# Designing a nanobody against RodZ

The target is a portion of RodZ, a bacterial cytoskeleton protein that helps cells maintain their rod shape. The binding site combines a leucine-rich helix with neighboring strands and loops.

Target sequence: MRHRLRQSPRLSCLPVPLESVLLRLIANGLVMDFSGDCWVQVVDATGKSLVSGIQKSGSRLNLAGKAPFKLTLGAPASVQVQFQGKPVDLSRFVKSNRVARLTVAAQ

Starting nanobody: QLQLVESGGGLVQAGGSLRLSCTASGSVDSMGWFRQGPGKEREFVAVINWEDGSTYYVDSVKGRFTISRDNAKNTLYLQMNSLKSEDTAVYYCAAAAIEGVIIRVYWGKGTRVTVSS

Predicted complex (target, then binder):
Amino acid sequence: MRHRLRQSPRLSCLPVPLESVLLRLIANGLVMDFSGDCWVQVVDATGKSLVSGIQKSGSRLNLAGKAPFKLTLGAPASVQVQFQGKPVDLSRFVKSNRVARLTVAAQ
Amino acid sequence: QLQLVESGGGLVQAGGSLRLSCTASGSVDSMGWFRQGPGKEREFVAVINWEDGSTYYVDSVKGRFTISRDNAKNTLYLQMNSLKSEDTAVYYCAAAAIEGVIIRVYWGKGTRVTVSS
Repeated sequence: MRHRLRQSPRLSCLPVPLESVLLRLIANGLVMDFSGDCWVQVVDATGKSLVSGIQKSGSRLNLAGKAPFKLTLGAPASVQVQFQGKPVDLSRFVKSNRVARLTVAAQ
Repeated sequence: QLQLVESGGGLVQAGGSLRLSCTASGSVDSMGWFRQGPGKEREFVAVINWEDGSTYYVDSVKGRFTISRDNAKNTLYLQMNSLKSEDTAVYYCAAAAIEGVIIRVYWGKGTRVTVSS
């Protein structure tokens, strides 16, 4: 039972990790913060699997590869994703309570 | 085992200037300066993209501080002008480097800057 995620909206101004300002400058950097356990797969444009498996609550991934990235997120409500310093919108998957399968590309 | 070595900290009077340096022992993709004042949390000051030289600053230092790099010496600089007592802090150099499929962040040990009235 995930009582921390019980219908509560996220705070509008979540803390940004201090080092994120360095990571934001890296054009192909993909940052993922986990507020709950979540199965993750990330495959980059070359077909390389950057990560595959369960990420624990409180963990963080700073991944480098070639965009576009194909993401599979088992619990999208439990992860925040940033690419090029901008959040990736997962709300449609959170609202439908479904596994997120999406492509993240340079804008 | 990327190493960051800061230098240039010291005691300076308000209104004065100081230049910090940080030399990296290997390849970096971005670098920046952070600071921790007495009784405060560490905060962002300025960052620079290592390849294209683009920069970003916290509002409180804009117009007074300039971040720059020398690619040939693999060295980051922070030129601090019009210093105020509120700039008193330990200044930390930090870098992000792509290492395979992860991006790793490295921190220097810090250099102390004291701005006296």

Residues are numbered sequentially along each chain, without an antibody numbering scheme. All structures and binding outcomes here are computational predictions, and none has been measured.

At the start, the nanobody's Phe34, Phe44 and Val47 cover a helical patch formed by target Leu18, Val21, Leu22 and Leu25. Its CDR3, the third binding loop, reaches from the helix to target Asn62, Leu63 and Ala64. Each variant is compared with the parent sequence, meaning the best design up to that point.

## 1. A94W

What happens when binder Ala94 becomes tryptophan?

A94W is predicted to impair binding severely. Alanine only grazes target Leu22, and the variant cannot be placed reliably on the target. The large indole ring probably lacks room here.

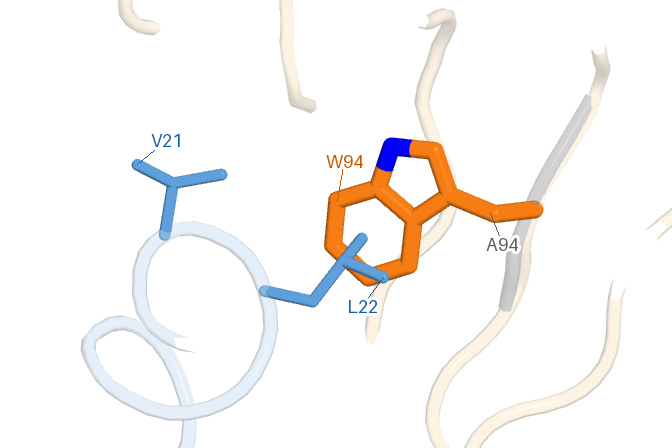
A94W overlaid on the parent's pose, with the old side chain gray, the new one orange, and target Val21 and Leu22 blue. Here and below, any dashes link polar atoms that lie close in one sampled model; some don't hold up in repeat predictions, and the text doesn't count them.

## 2. S30A and I102M

How does the binder fare with alanine at 30 and methionine at 102?

Together, S30A and I102M are predicted to improve binding, and both enter the parent sequence. Ser30 hydrogen-bonds to the backbone of target Leu22, whereas Ala30 rests against Leu22 and Leu25, a nonpolar setting that may suit a methyl group. Met102, like the isoleucine before it, only skims the target strand.

Elsewhere, binder Ala96 gains contact with target Leu22, and binder Val105 with Leu23. Binder Asp29 loses its packing against target Ile26, as does binder Phe34 against Val21 and Leu22. Neither change can be credited alone.

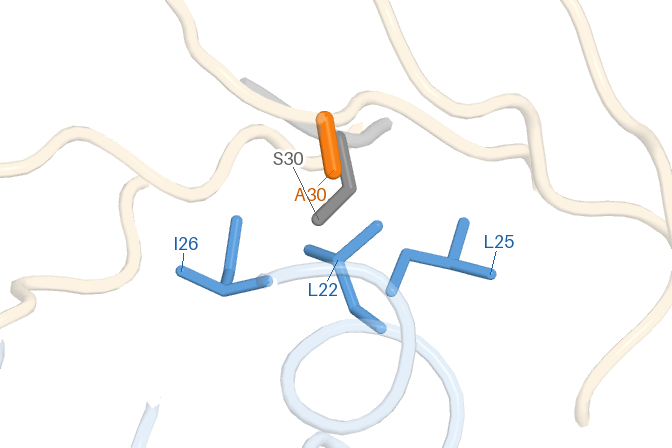
S30A beside target Leu22, Leu25 and Ile26.

## 3. N49F and G100R

What follows from placing phenylalanine at binder position 49 and arginine at 100?

With N49F and G100R, the nanobody is predicted to bind far more weakly, and no dependable complex emerges. Binder Asn49 hydrogen-bonds to the backbone of target Leu25, which a phenylalanine side chain cannot do. Binder Gly100 lightly touches target Ala64 and may give the loop flexibility that arginine lacks. Either change could be responsible.

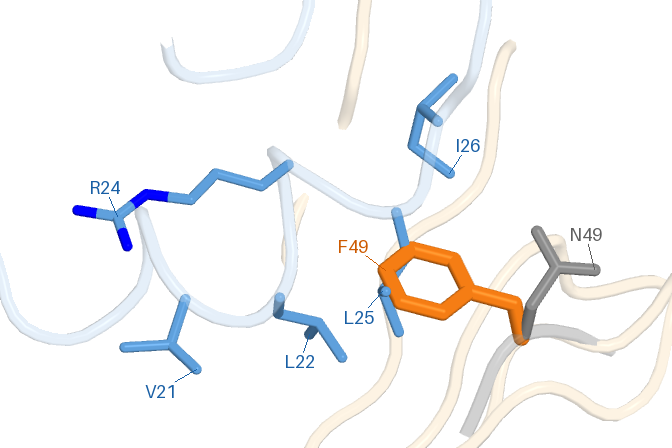
N49F overlaid on the parent's pose near target Val21, Leu22, Arg24, Leu25 and Ile26.

## 4. G32I

What does an isoleucine do in place of binder Gly32?

A large loss of binding is predicted for G32I. Glycine lies just within reach of target Leu22, and the variant has no convincing bound arrangement. A branched side chain may take up space that the helix needs.

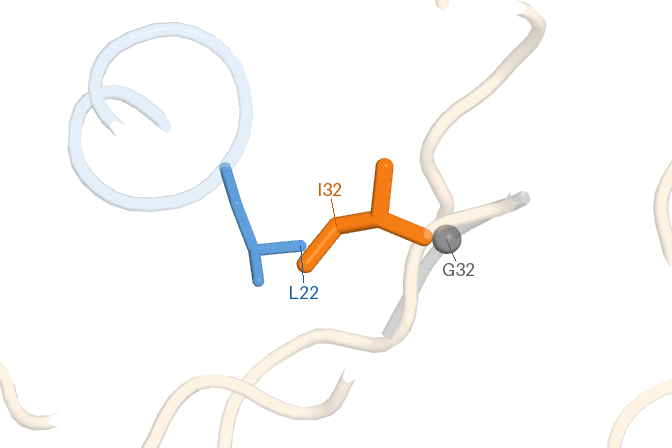
G32I overlaid on the parent's pose beside target Leu22.

## 5. V47Y and M102Y

How do tyrosines at binder positions 47 and 102 affect the interface?

V47Y with M102Y is predicted to impair binding. Val47 touches target Val21, Leu22 and Leu25, but Tyr47 keeps only Val21 and Leu25. Binder Ala30 also loses Leu22, while binder Phe34 regains it and Tyr102 settles against target Leu63. A disturbed fit around the helix may outweigh those gains.

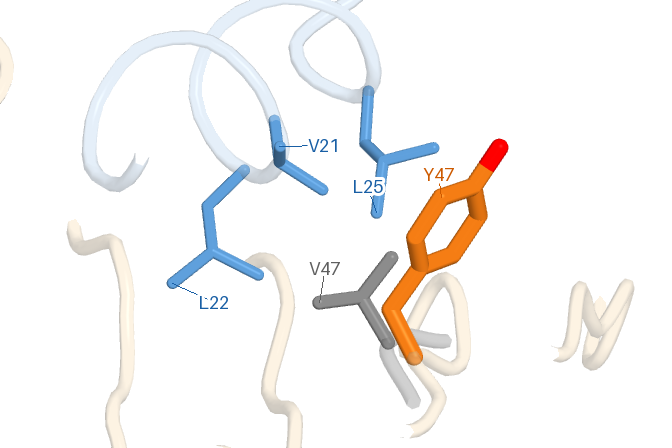
V47Y beside target Val21, Leu22 and Leu25.

## 6. V101I and V105W

What is the effect of enlarging two CDR3 valines?

The V101I and V105W variant is predicted to bind much more weakly, and its placement is uncertain. In the parent, Val101 contacts target Lys48 and Leu50 and forms a backbone hydrogen bond with Ala64. Binder Val105 meets target Glu19 and Leu23. Tryptophan adds far more bulk and seems the likelier source of crowding, but it is not tested alone.

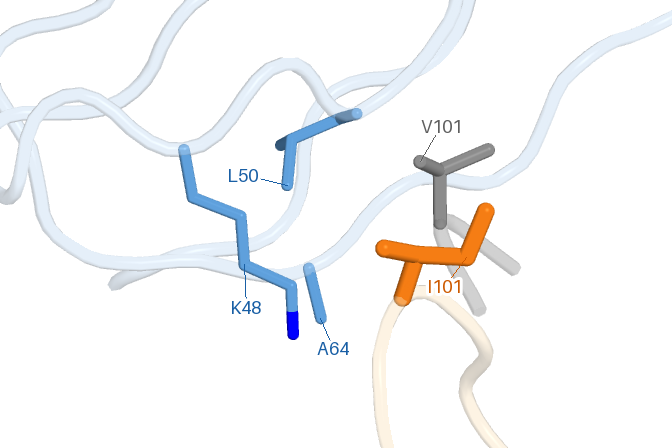
V101I beside target Lys48, Leu50 and Ala64.

## 7. Y56F

What happens when binder Tyr56 loses its hydroxyl?

Y56F leaves predicted binding essentially unchanged, so the parent sequence keeps tyrosine. Tyr56 has no consistent target contact in this parent, and phenylalanine only brushes target Val21. The hydroxyl appears to contribute little.

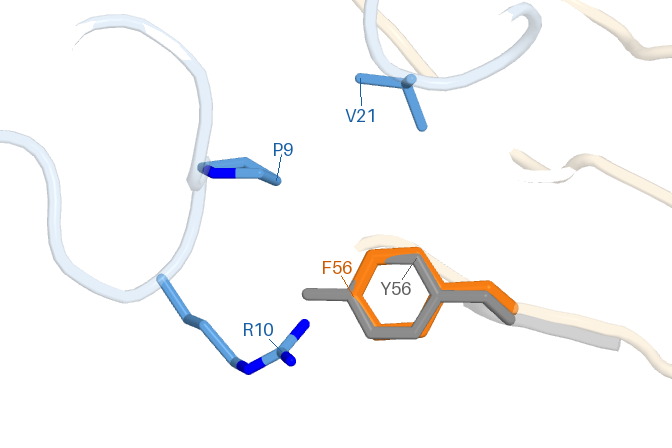
Y56F with target Pro9, Arg10 and Val21.

## 8. V47I and I103T

How does the binder respond to isoleucine at 47 and threonine at 103?

V47I and I103T are predicted to impair binding greatly, leaving no reliable model of the complex. Binder Ile103 bridges target Leu23 and Ile26 to the strand residues Asn62, Leu63 and Ala64, and shares a backbone hydrogen bond with Asn62. Smaller, polar threonine probably suits this mostly hydrophobic pocket poorly. The extra carbon at 47 could also crowd target Val21, Leu22 and Leu25.

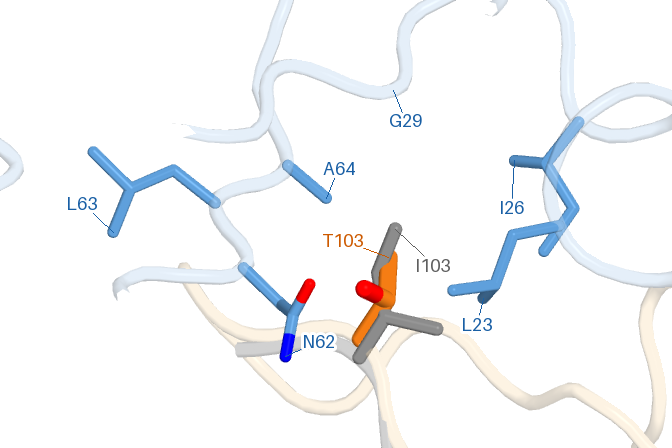
I103T among target Leu23, Ile26, Gly29, Asn62, Leu63 and Ala64.

## 9. I103V and V105L

What if binder position 103 loses a carbon while 105 gains one?

Far weaker binding is predicted for I103V with V105L, and the new contacts cannot be assigned with confidence. Both side chains remain hydrophobic, which suggests that shape matters. Valine may underfill the pocket between helix and strand, or leucine may sit awkwardly against target Glu19 and Leu23.

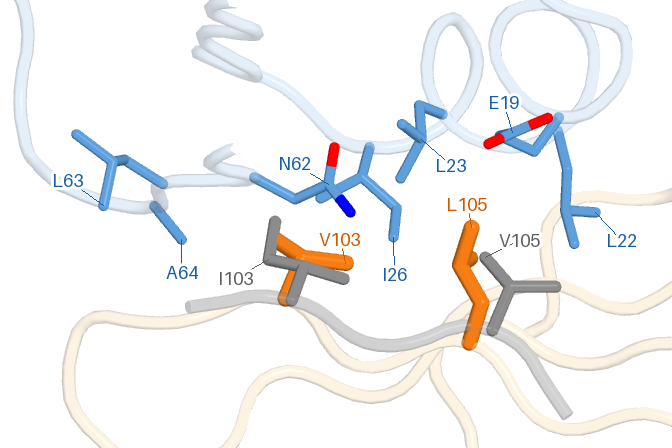
I103V and V105L near target Glu19, Leu23, Ile26 and Asn62 through Ala64.

## 10. R104K and V105I

What comes of lysine at binder position 104 and isoleucine at 105?

The variant carrying R104K and V105I is predicted to bind more tightly and becomes the parent sequence. Neither arginine nor lysine at 104 holds a lasting target contact. Ile105 keeps valine's partners, target Glu19 and Leu23, and may fill the space more fully while preserving the branch near the backbone. An indirect contribution from lysine remains possible.

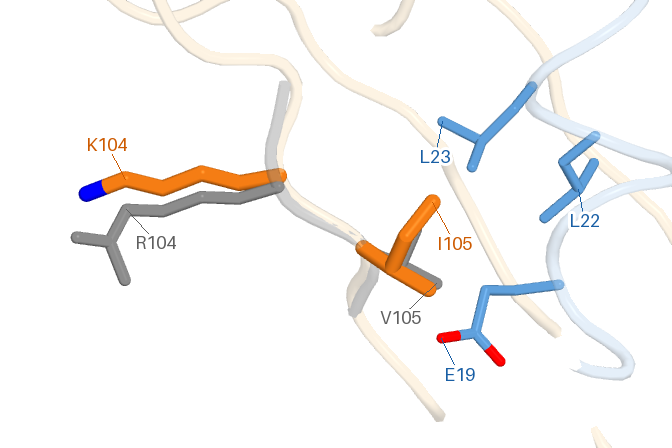
V105I and R104K with target Glu19, Leu22 and Leu23.

## 11. I98T and I103V

What results from shortening two CDR3 isoleucines?

I98T with I103V is predicted to weaken binding sharply. Binder Ile98 lies against target Ile26 and Ala64, whereas Thr98 scarcely reaches Ala64. Val103 keeps the backbone bond to target Asn62 but loses Leu63. Binder Ala96 also loses target Ile26, although binder Asp29 gains it and Met102 gains target Leu61. Thinner hydrophobic packing between helix and strand is a plausible cause.

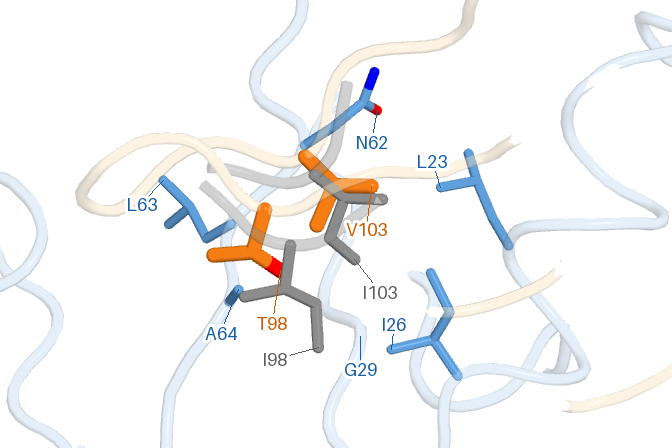
I103V and I98T near target Leu23, Ile26 and Asn62 through Ala64.

## 12. I103L and I105L

How does leucine compare with isoleucine at binder positions 103 and 105?

I103L and I105L together are predicted to impair binding severely, and the variant finds no well-defined position on the target. Leucine matches isoleucine in size but branches farther from the backbone. That difference may spoil the fit around target Leu23, which both parent isoleucines touch.

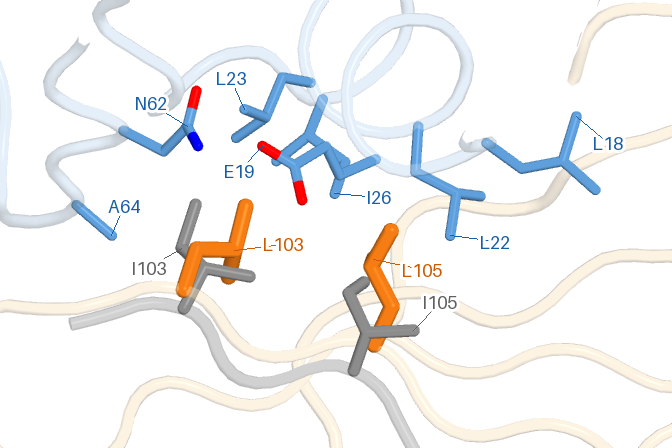
I103L and I105L near target Glu19, Leu23, Ile26, Asn62 and Ala64.

## 13. V101W

What does tryptophan do in place of binder Val101?

The V101W variant is predicted to bind more weakly. Tryptophan retains the contacts with target Lys48 and Leu50, keeps the backbone bond to Ala64, and adds Leu63. These contacts do not explain the decline, a reminder that touching more residues need not mean a better fit.

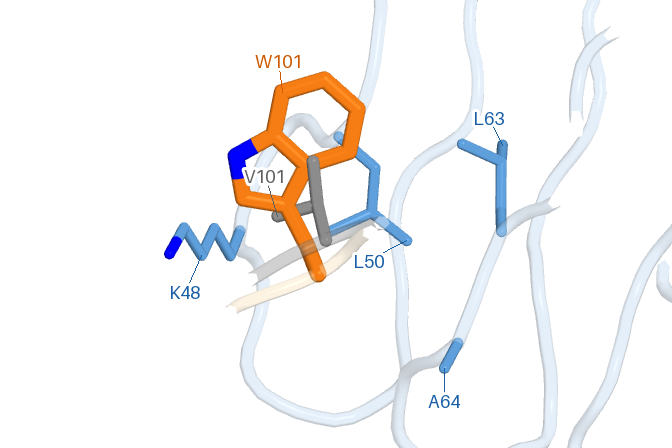
V101W beside target Lys48, Leu50, Leu63 and Ala64.

## 14. D29N

What happens when binder Asp29 becomes its neutral amide?

D29N is predicted to improve binding and joins the parent sequence. Both side chains make only glancing contact with target Ile26, so the contacts offer no explanation. Removing a charge beside a hydrophobic surface may lower the cost of displacing water.

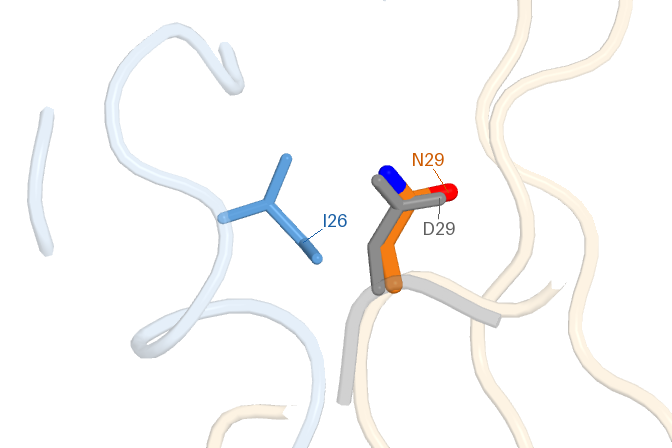
D29N beside target Ile26.

## 15. N49I and A96Y

How does the binder fare with isoleucine at 49 and tyrosine at 96?

N49I with A96Y is predicted to bind far more weakly, with no trustworthy bound structure. Isoleucine cannot reproduce Asn49's hydrogen bond to the backbone of target Leu25. Tyrosine may also be too large where binder Ala96 meets target Ile26, and the two effects cannot be separated.

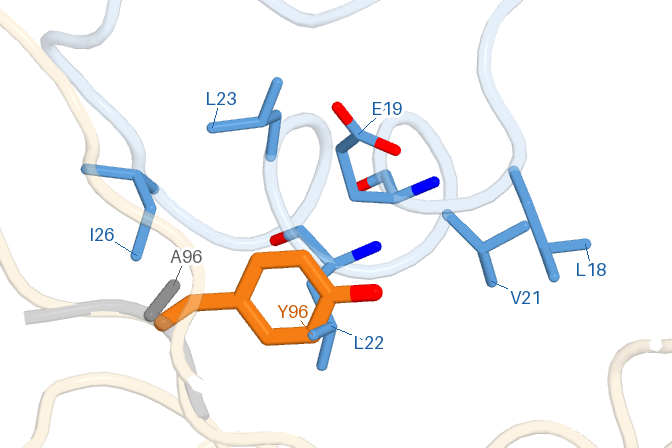
A96Y overlaid on the parent's pose near target Leu18, Glu19, Val21, Leu22, Leu23 and Ile26.

## 16. I98G and I105L

What follows from glycine at binder position 98 and leucine at 105?

Predicted binding drops steeply with I98G and I105L, and the complex is no longer confidently modelled. Glycine removes the side chain that covers target Ile26 and Ala64 and may loosen the loop. Leucine alters the shape facing target Glu19 and Leu23, so either change may contribute.

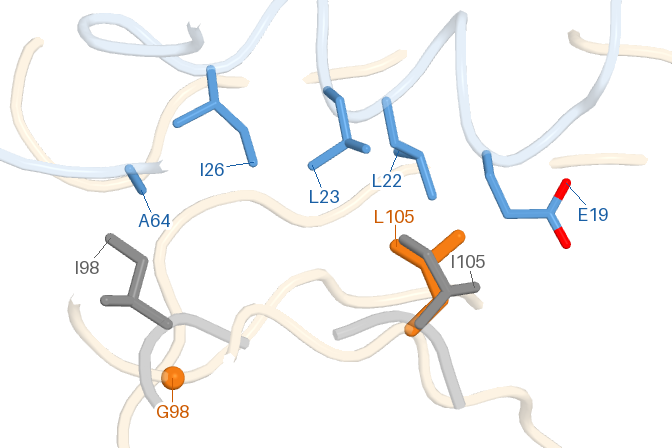
I105L and I98G with target Glu19, Leu22, Leu23, Ile26 and Ala64.

## The resulting design

The best design carries D29N, S30A, I102M, R104K and V105I. It is predicted to bind much more tightly than the starting nanobody, with moderate confidence in the modelled interface.

Final sequence: QLQLVESGGGLVQAGGSLRLSCTASGSVNAMGWFRQGPGKEREFVAVINWEDGSTYYVDSVKGRFTISRDNAKNTLYLQMNSLKSEDTAVYYCAAAAIEGVMIKIYWGKGTRVTVSS

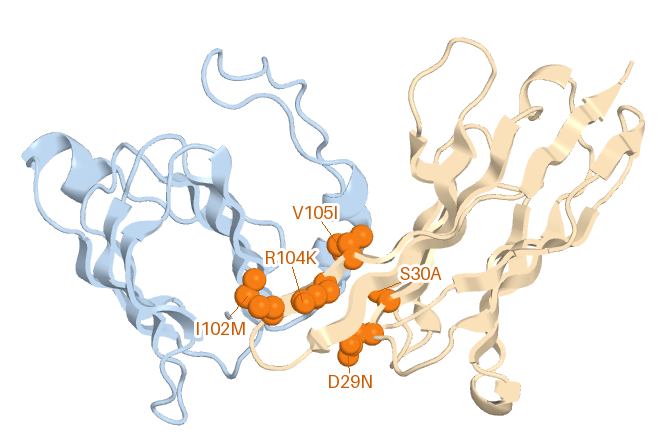
The final complex, with the target pale blue, the binder pale orange, and side chains that differ from the start as orange spheres.

The predictions favor a closely fitted hydrophobic CDR3. Binder Ile98 and Ile103 span the gap between target Ile26 and the strand, while Ile105 meets target Glu19 and Leu23. The backbones of binder Val101 and Ile103 bond to target Ala64 and Asn62, respectively. Shorter residues at 98 or 103 and leucine at 103 or 105 look best avoided, though all that evidence comes from paired changes.

Along the helix, the favored binder has aromatic Phe34 and Phe44, compact Val47, and a hydrogen-bond donor in Asn49. Neutral asparagine is preferred to aspartate at 29, while the hydroxyl at 56 seems dispensable. The predictions also favor keeping positions 32, 94 and probably 96 small, and valine over tryptophan at 101. Although this site is largely hydrophobic, it appears to reward matching shape more than added bulk.